User: My target is a HigA family addiction module antidote protein from Duganella, possibly just one domain of it, and my binder is an antibody Fv.

Target sequence: MSASLQEIHPGEILREEFMKPLGLSEAELVSALDVPGGELIALIAEAGPVTQNLARALAAHFKVSVQFWLNLQAAYDAGMKENGGRQ

Starting antibody: VH: EVQLVQSGAEVKKPGESLKISCKGSGYTDTYTWIGWVRQMPGKGLEWMGIIFLASGLTRYSPSFQGQVTISADKSITTAYLQWSSLKASDTAMYYCARAPIGRAGTFEHWGQGTLVTVSS VL: DIVMTQTPLSSPVTLGQPASISCRSSQSLQDSKGRRYLYWLQQRPGQPPRLLIYEASNRASGVPDRFSGSGAGTDFTLKISRVEAEDVGVYYCMQTEQVPFTFGGGTKVEIK

Predicted complex (target, then binder):
């Protein structure tokens, strides 16, 4: 996969690559994860980051590594810094 | 050179159980989706369900929920499709297909198919 | 479930001439960001399906540029600019906007 880098929010990955194939609603995922719902809802809406607590919960639920989620956030943050973090 | 190799053709009688397999090669990453598709003789394609190899989390088409079991053994990059009691109407070609993480729904690789014949 | 309707059911085409296949969905396959959850598959006689076009308009690896996809919303088209003998087979559209994923009924392309 040699596609160009894009600023992809981790929330889009959660929605499109995990929730959509499994048919999971926001409400179902909030119910399934043991985290404050506000952080998860914000992530899904692309209005908040992958926090350490979210990374752990998502990793446990989807059986991907905690680092997978943290790396998505780091890539997004790096892209934002490169494109728009300077004013 | 990603490949999906399915188990061989089966000839079964109604009421028998069956488990067919879809083994991936050319990758070792369990962060992948495996879908199962049925094609009845002379008919189109029907999505049966999907499994995330790493977790074993599954989603079935409502038409197949309770009719088959989709499972996986991530240690050998293999997904399974299983019937507890076959019917003549299960006679079909069954395909597996892989979508890597980051491109869920994009079934880029397909197995060669497993023909299941259930004779009455 | 999202119903996928393909036309025509059969498309006999003179070698070297174009072919066009329509796929219409009962609901939009396009999200608010414009991403289109529509795929085209080719099934040659006796072979498994093969991915041709992903996300409405992107050619999969190894697919010749005579294949192109277009469309938005509920109306999508696959075009083969110059049909070759190897293009004989059945073409399916598939949606992944929502579970269950669904296919069109297929369009048989054949040389007349």
């Amino acid at each position: 996969m040699s596609a160009s880098l894009q600023e992809i929010h981790p929330g889009e990955i959660l929605r499109e690559e995990f929730m959509k194939p499994l048919g999971l609603s926001e409400a179902e995922l909030v119910s399934a994860l043991d985290v404050p719902g506000g952080e998860l809802i914000a992530l899904i809406a692309e209005a908040g980051p992958v926090t350490q607590n979210l990374a752990r919960a998502l990793a446990a639920h989807f059986k991907v590594s905690v680092q997978f989620w943290l790396n998505l956030q780091a890539a997004y943050d790096a892209g934002m810094k490169e494109n728009g973090g300077r004013q | 050179e990603v490949q999906l190799v399915q188990s061989g053709a089966e000839v079964k009688k109604p009421g028998e159980s069956l488990k067919i397999s879809c083994k991936g090669s050319g990758y070792t990453d369990t962060y992948t989706w495996i879908g199962w598709v049925r094609q009845m003789p002379g008919k189109g394609l029907e999505w049966m369900g999907i499994i995330f190899l790493a977790s074993g989390l599954t989603r079935y088409s409502p038409s197949f929920q309770g009719q088959v079991t989709i499972s996986a053994d991530k240690s050998i990059t293999t997904a399974y499709l299983q019937w507890s009691s076959l019917k003549a109407s299960d006679t079909a070609m069954y395909y597996c297909a892989r979508a890597p993480i980051g491109r869920a729904g994009t079934f880029e690789h397909w197995g060669q198919g497993t023909l299941v014949t259930v004779s009455s | 479930d999202i119903v996928m309707t393909q036309t025509p059911l059969s498309s006999p085409v003179t070698l070297g001439q174009p072919a066009s296949i329509s796929c219409r969905s009962s609901q939009s396959l396009q999200d608010s960001k414009g991403r289109r959850y529509l795929y085209w598959l080719q099934q040659r006689p006796g072979q498994p399906p093969r991915l041709l076009i992903y996300e409405a308009s992107n050619r999969a690896s190894g697919v010749p540029d005579r294949f192109s996809g277009s469309g938005a919303g509920t109306d999508f088209t696959l075009k083969i600019s110059r049909v070759e003998a190897e293009d004989v087979g059945v073409y399916y559209c598939m949606q992944t906007e929502q579970v269950p994923f669904t296919f069109g009924g297929g369009t048989k392309v054949e040389i007349k």

What is the site like?

Reply: It is largely helical, with a hydrophobic patch (target Phe18, Pro21, Leu22, Phe62, Val64 and Phe68) alongside charged residues such as Glu16, Glu17 and Lys20. All structures and outcomes here are computed predictions, not measurements. HC and LC mark the antibody's heavy and light chains, each numbered sequentially rather than by an antibody scheme. Each variant is compared with the parent sequence, the best design so far.

User: Should I prioritize serine in place of LC Asp31 when choosing which binders to make?

Reply: Yes, prioritize it; predicted binding rises. The aspartate in CDR-L1 sits near target Glu16, also negative, whereas neutral serine only grazes it. Relief of that repulsion probably explains the gain. HC Arg59 also gains a hydrogen bond to the target's Leu22 backbone, although LC Lys33 and LC Arg35 lose salt bridges to target Glu12. The serine joins the parent sequence.

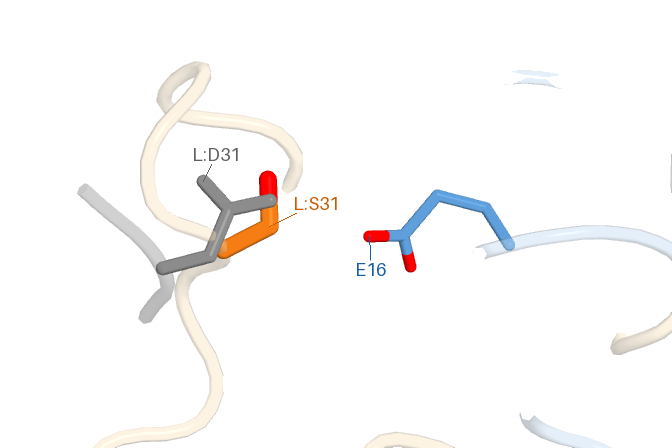
Serine (orange, new) in place of LC Asp31 (gray, old), with target Glu16 (blue). Here and below, any dashes link polar atoms that lie close in one sampled model; the text follows the consensus of the predictions, so the two can differ.

User: What's tyrosine in place of HC Thr58 likely to do to binding?

Reply: Likely nothing, according to the prediction. Either side chain at this CDR-H2 position only brushes target Leu22, so the ring seems to add no useful surface. Threonine stays.

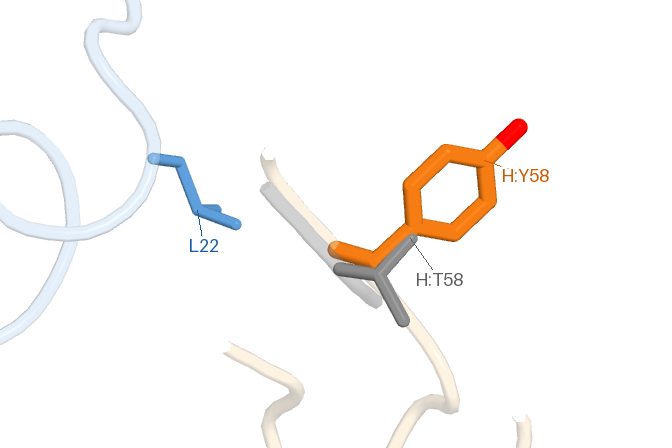
Tyrosine in place of HC Thr58, with target Leu22.

User: Tighter or looser binding with leucine in place of HC Trp33?

Reply: Much looser, as modelled. This CDR-H1 tryptophan lies against target Pro21 and Leu22 and hydrogen-bonds to the Glu17 backbone. Leucine keeps only the Pro21 contact, suggesting that a branched aliphatic side chain cannot cover the patch as an aromatic ring does. The edit is dropped.

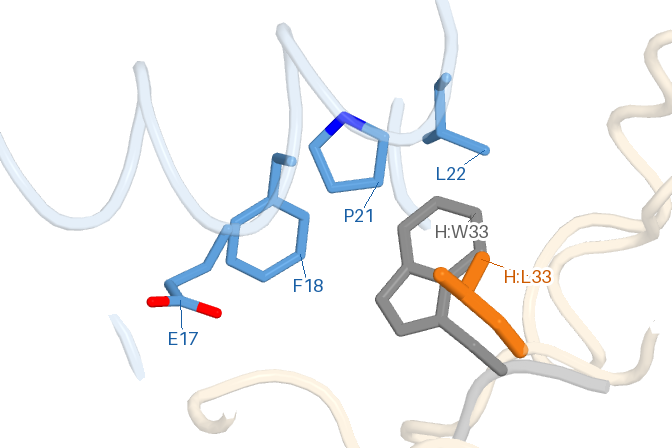
Leucine in place of HC Trp33, with target Glu17, Phe18, Pro21 and Leu22.

User: Should I prioritize tryptophan in place of HC Ala54?

Reply: No, deprioritize it; predicted binding falls sharply. The CDR-H2 alanine rests against target Lys63. The variant cannot be placed reliably on the target, so its contacts are unknown, though the large indole may simply lack room.

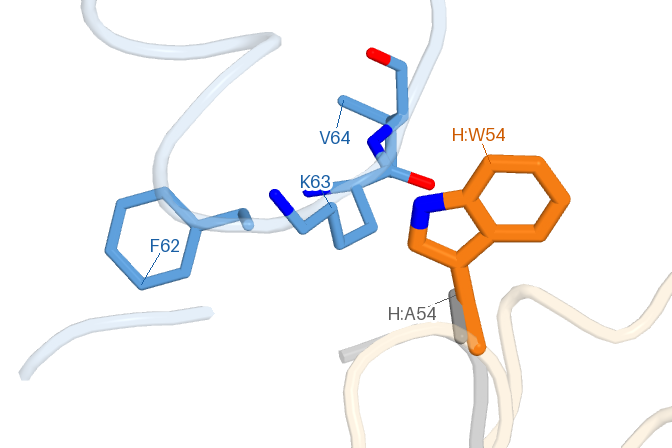
Tryptophan in place of HC Ala54, overlaid on the parent's pose, with target Phe62, Lys63 and Val64.

User: What's isoleucine in place of LC Val99 likely to do?

Reply: Likely diminish binding, and the predicted drop is large. Both residues touch target Pro21 from CDR-L3, and isoleucine also reaches Gly23. However, HC Arg59 loses its hydrogen bond to that glycine's backbone, and LC Glu97 loses its salt bridge to target Lys20. The extra bulk may disturb more valuable contacts, so valine stays.

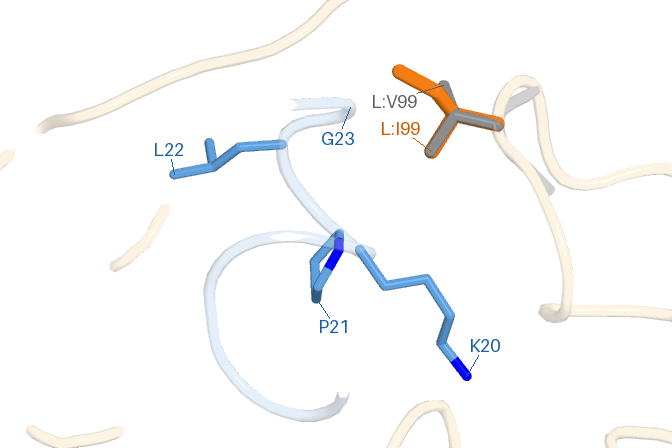
Isoleucine in place of LC Val99, with target Lys20, Pro21, Leu22 and Gly23.

User: Tighter or looser with glutamate in place of LC Thr96?

Reply: Far looser, by prediction. Like threonine, glutamate at this CDR-L3 position hardly reaches target Lys20, and it forms no salt bridge. Elsewhere, LC Lys33 and LC Arg35 regain bridges to target Glu12, while LC Lys33 nears the like-charged target Arg15. These mixed changes don't explain so large a loss. Threonine is retained.

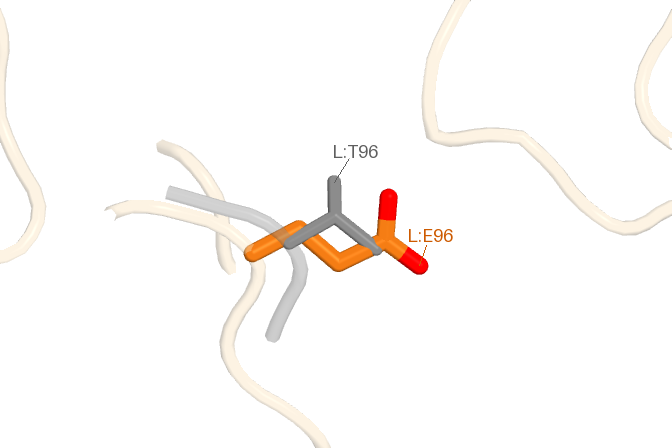
Glutamate in place of LC Thr96, with no target residue near enough to draw.

User: Does tyrosine in place of LC Glu97 deserve priority?

Reply: No; computed binding falls steeply. This CDR-L3 glutamate forms a salt bridge with target Lys20, which tyrosine merely skims. A new backbone hydrogen bond from LC Thr96 to that lysine apparently cannot replace the charge pair.

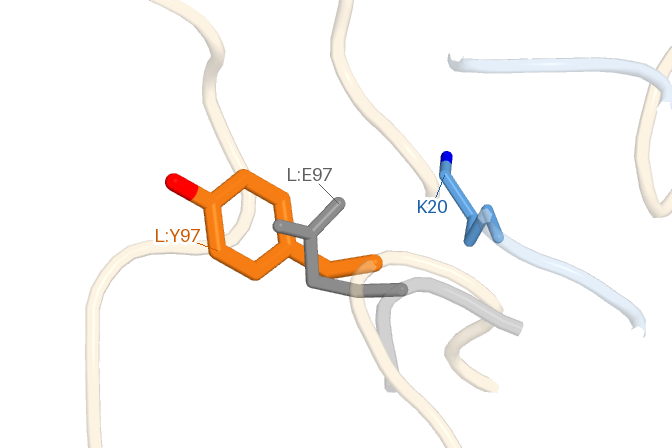
Tyrosine in place of LC Glu97, with target Lys20.

User: What's tryptophan in place of HC Ile50 likely to do?

Reply: It is expected to diminish binding greatly. Tryptophan keeps this CDR-H2 position's contact with target Pro21 and even adds a hydrogen bond to its backbone. The contacts don't account for the loss, though crowding within the antibody is possible. Isoleucine stays.

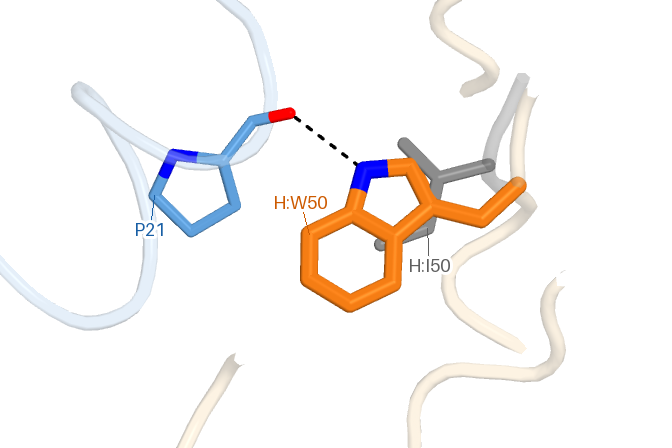
Tryptophan in place of HC Ile50, with target Pro21.

User: Tighter or looser with glycine in place of LC Tyr37?

Reply: Much looser, in the prediction. The CDR-L1 tyrosine hydrogen-bonds to target Glu16, while glycine makes no lasting contact. That glutamate also ends up near the negative LC Glu97, so it seems to trade a partner for a repulsion. The edit is set aside.

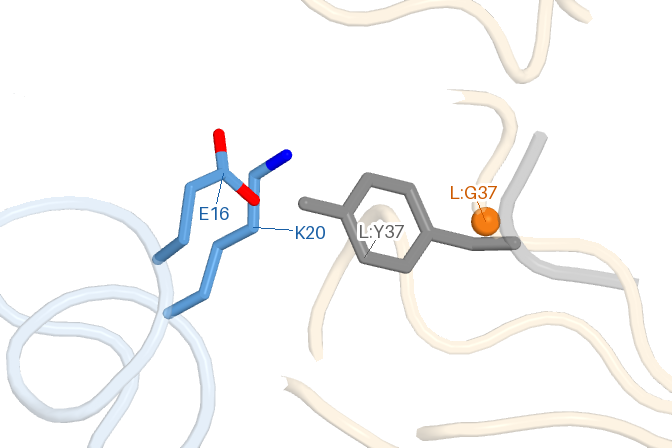
Glycine in place of LC Tyr37, with target Glu16 and Lys20.

User: Should I prioritize tyrosine in place of HC Phe52?

Reply: No, deprioritize it; modelled binding falls a long way. The CDR-H2 phenylalanine nestles against target Phe18 and Val64, and the variant has no dependable predicted arrangement. Its hydroxyl may be hard to accommodate, since burying a polar group without a partner is costly.

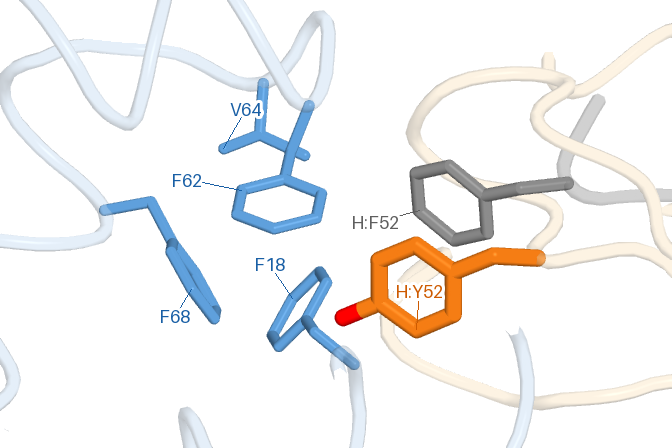
Tyrosine in place of HC Phe52, overlaid on the parent's pose, with target Phe18, Phe62, Val64 and Phe68.

User: What's phenylalanine in place of HC Trp33 likely to do?

Reply: Likely enhance binding, the prediction says. Phenylalanine gives up the hydrogen bond to the target's Glu17 backbone but, unlike leucine, holds both Pro21 and Leu22. LC Tyr37 gains contact with target Lys20, LC Val99 shifts from target Pro21 to Gly23, and HC Ile50 leaves target Pro21. A smaller aromatic ring may let the interface settle better. This edit is carried forward.

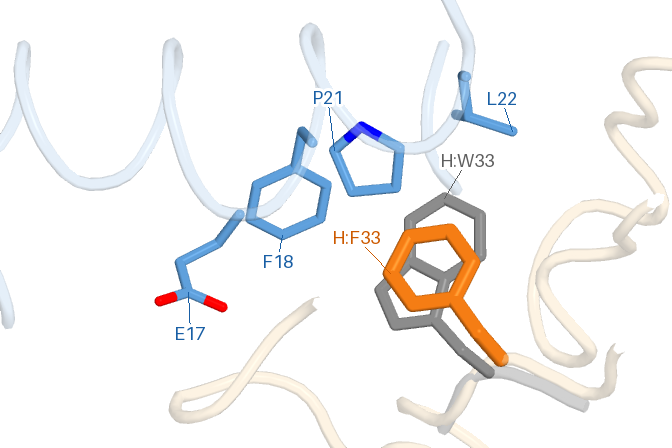
Phenylalanine in place of HC Trp33, with target Glu17, Phe18, Pro21 and Leu22.

User: Tighter or looser with lysine in place of HC Ile101?

Reply: Neither, really, as computed. The CDR-H3 isoleucine leans on target Glu17 and Phe18, whereas lysine only grazes Phe68. HC Gly102 loses its backbone hydrogen bond to target Glu17, but HC Ala104 gains contact with target Pro21, perhaps compensating. The parent sequence stands.

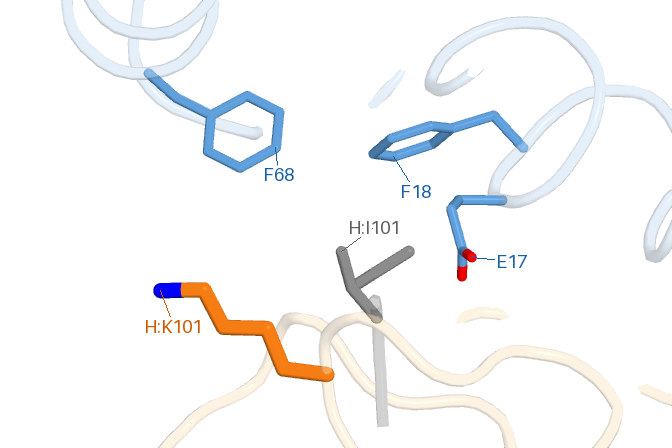
Lysine in place of HC Ile101, with target Glu17, Phe18 and Phe68.

User: Should aspartate in place of HC Ser55 be a priority?

Reply: No; predicted binding drops heavily. This CDR-H2 serine fits against target Phe62 and Lys63. The variant's placement is uncertain, so any reason is tentative, but a carboxylate may be costly beside the hydrophobic patch even with a lysine nearby.

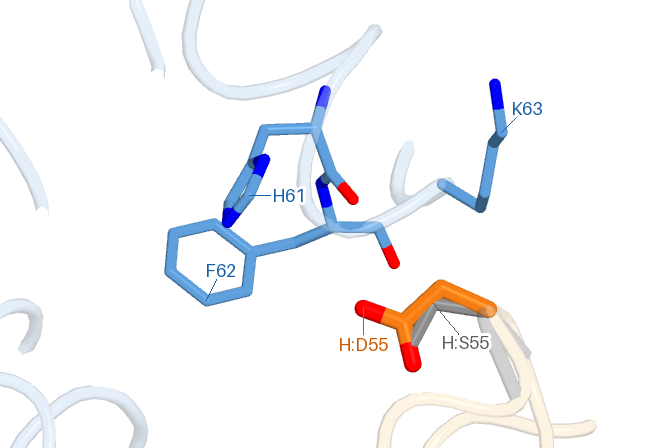
Aspartate in place of HC Ser55, overlaid on the parent's pose, with target His61, Phe62 and Lys63.

User: What's threonine in place of HC Gly105 likely to do?

Reply: It is predicted to enhance binding. Glycine at this CDR-H3 position has no consistent target contact, while threonine meets target Pro21. HC Ile50 returns to that proline, HC Ile101 reaches target Phe68, and LC Glu97 adds a backbone hydrogen bond to target Lys20. Threonine plausibly fills a gap and steadies its surroundings. It enters the parent sequence.

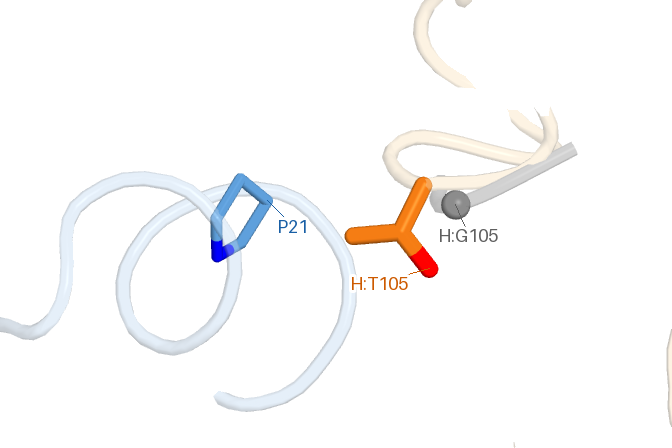
Threonine in place of HC Gly105, with target Pro21.

User: Tighter or looser with arginine in place of LC Tyr37?

Reply: Neither, really, by prediction. Tyrosine hydrogen-bonds to target Glu16 and lies against both it and Lys20. Arginine makes a salt bridge with that glutamate and a hydrogen bond to its backbone, but brings positive charge against the lysine. The effects may cancel, and tyrosine stays.

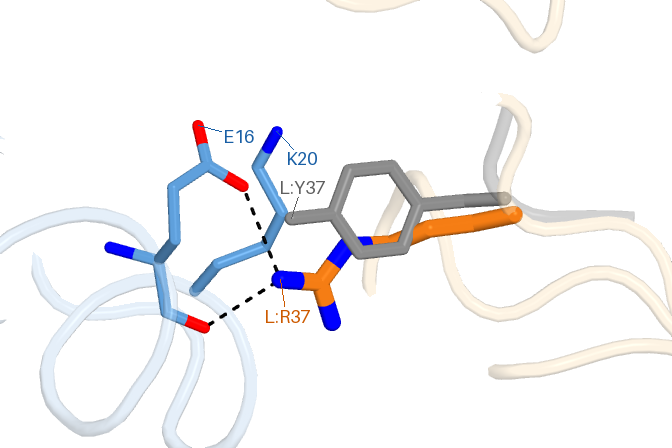
Arginine in place of LC Tyr37, with target Glu16 and Lys20.

User: Should I prioritize putting tryptophan back in place of HC Phe33?

Reply: No, deprioritize it; predicted binding falls. Tryptophan keeps target Pro21 and Leu22, adds Phe18 and restores the hydrogen bond to the Glu17 backbone. Meanwhile, LC Arg35 switches its salt bridge from target Glu17 to Glu12. Despite tryptophan's extra contacts, the smaller ring again appears to fit better.

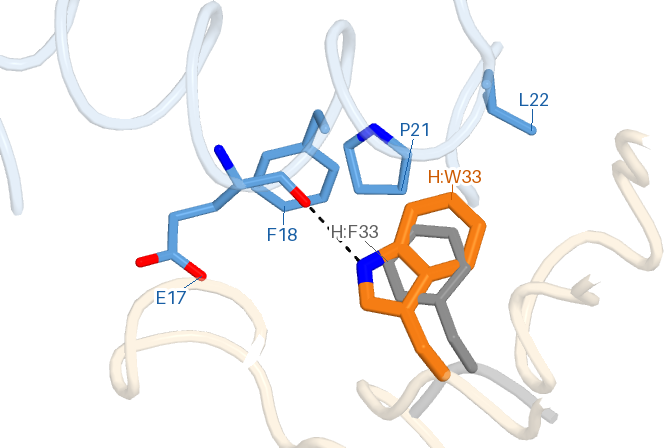
Tryptophan in place of HC Phe33, with target Glu17, Phe18, Pro21 and Leu22.

User: What's tyrosine in place of HC Ile101 likely to do?

Reply: Likely nothing; computed binding is about the same. Tyrosine keeps contact with target Glu17 and Phe68 but loses Phe18, and HC Ala104 again picks up target Pro21. Together with the lysine variant, this suggests a tolerant position. Isoleucine is kept.

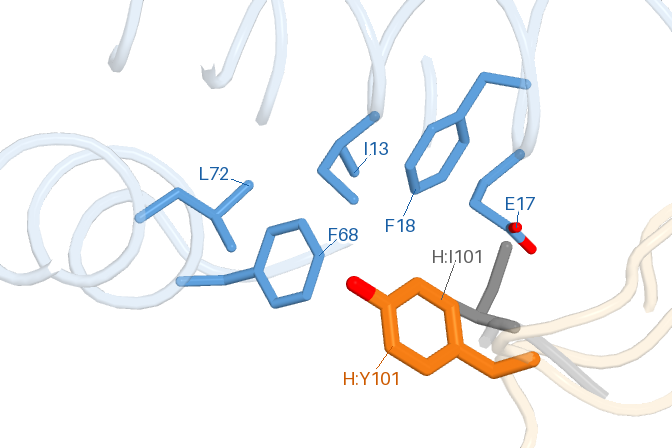
Tyrosine in place of HC Ile101, with target Ile13, Glu17, Phe18, Phe68 and Leu72.

User: Tighter or looser with tyrosine in place of HC Phe33?

Reply: Neither, as modelled. Both rings cover target Pro21 and Leu22, and tyrosine adds a hydrogen bond to the Glu17 backbone. Ring shape seems to matter more than that bond, and phenylalanine remains.

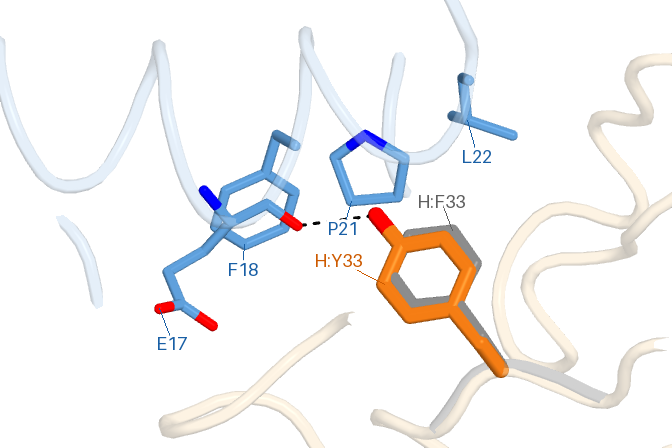
Tyrosine in place of HC Phe33, with target Glu17, Phe18, Pro21 and Leu22.

User: Which design is best overall?

Reply: The one with serine in place of LC Asp31, phenylalanine in place of HC Trp33 and threonine in place of HC Gly105. Its predicted binding is far better than the starting antibody's, and its interface is modelled with confidence.

Final antibody: VH: EVQLVQSGAEVKKPGESLKISCKGSGYTDTYTFIGWVRQMPGKGLEWMGIIFLASGLTRYSPSFQGQVTISADKSITTAYLQWSSLKASDTAMYYCARAPIGRATTFEHWGQGTLVTVSS VL: DIVMTQTPLSSPVTLGQPASISCRSSQSLQSSKGRRYLYWLQQRPGQPPRLLIYEASNRASGVPDRFSGSGAGTDFTLKISRVEAEDVGVYYCMQTEQVPFTFGGGTKVEIK

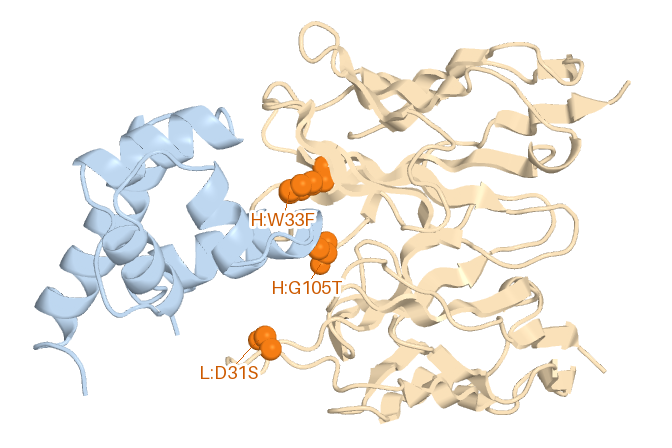
The final complex, with the target pale blue, the antibody pale orange and the side chains that differ from the start as orange spheres.

User: So what does this target want from a binder?

Reply: The predictions favor closely fitted cover for its hydrophobic patch. Around target Pro21 and Leu22, that means phenylalanine or tyrosine at HC 33, supported by HC Thr105 and HC Ile50, with LC Val99 beside target Gly23. HC Phe52 meets target Phe18 and Phe62, while small, neutral HC Ala54 and HC Ser55 sit against target Lys63. HC Tyr31, HC Leu57 and HC Arg59 also make contacts, and the backbone of HC 102 to 104 hydrogen-bonds to target Glu17, though no variant tests these positions.

Among the charged residues, the predictions favor glutamate at LC 97 for target Lys20, tyrosine or arginine at LC 37 for target Glu16, and neutral serine over aspartate at LC 31. HC 58 and HC 101 tolerate the replacements tried. For predicted binding, avoid extra bulk at HC 50, HC 54 and LC 99, leucine or tryptophan at HC 33, a hydroxyl on HC Phe52, acidic side chains at HC 55 and LC 96, and removing the partners of target Glu16 and Lys20.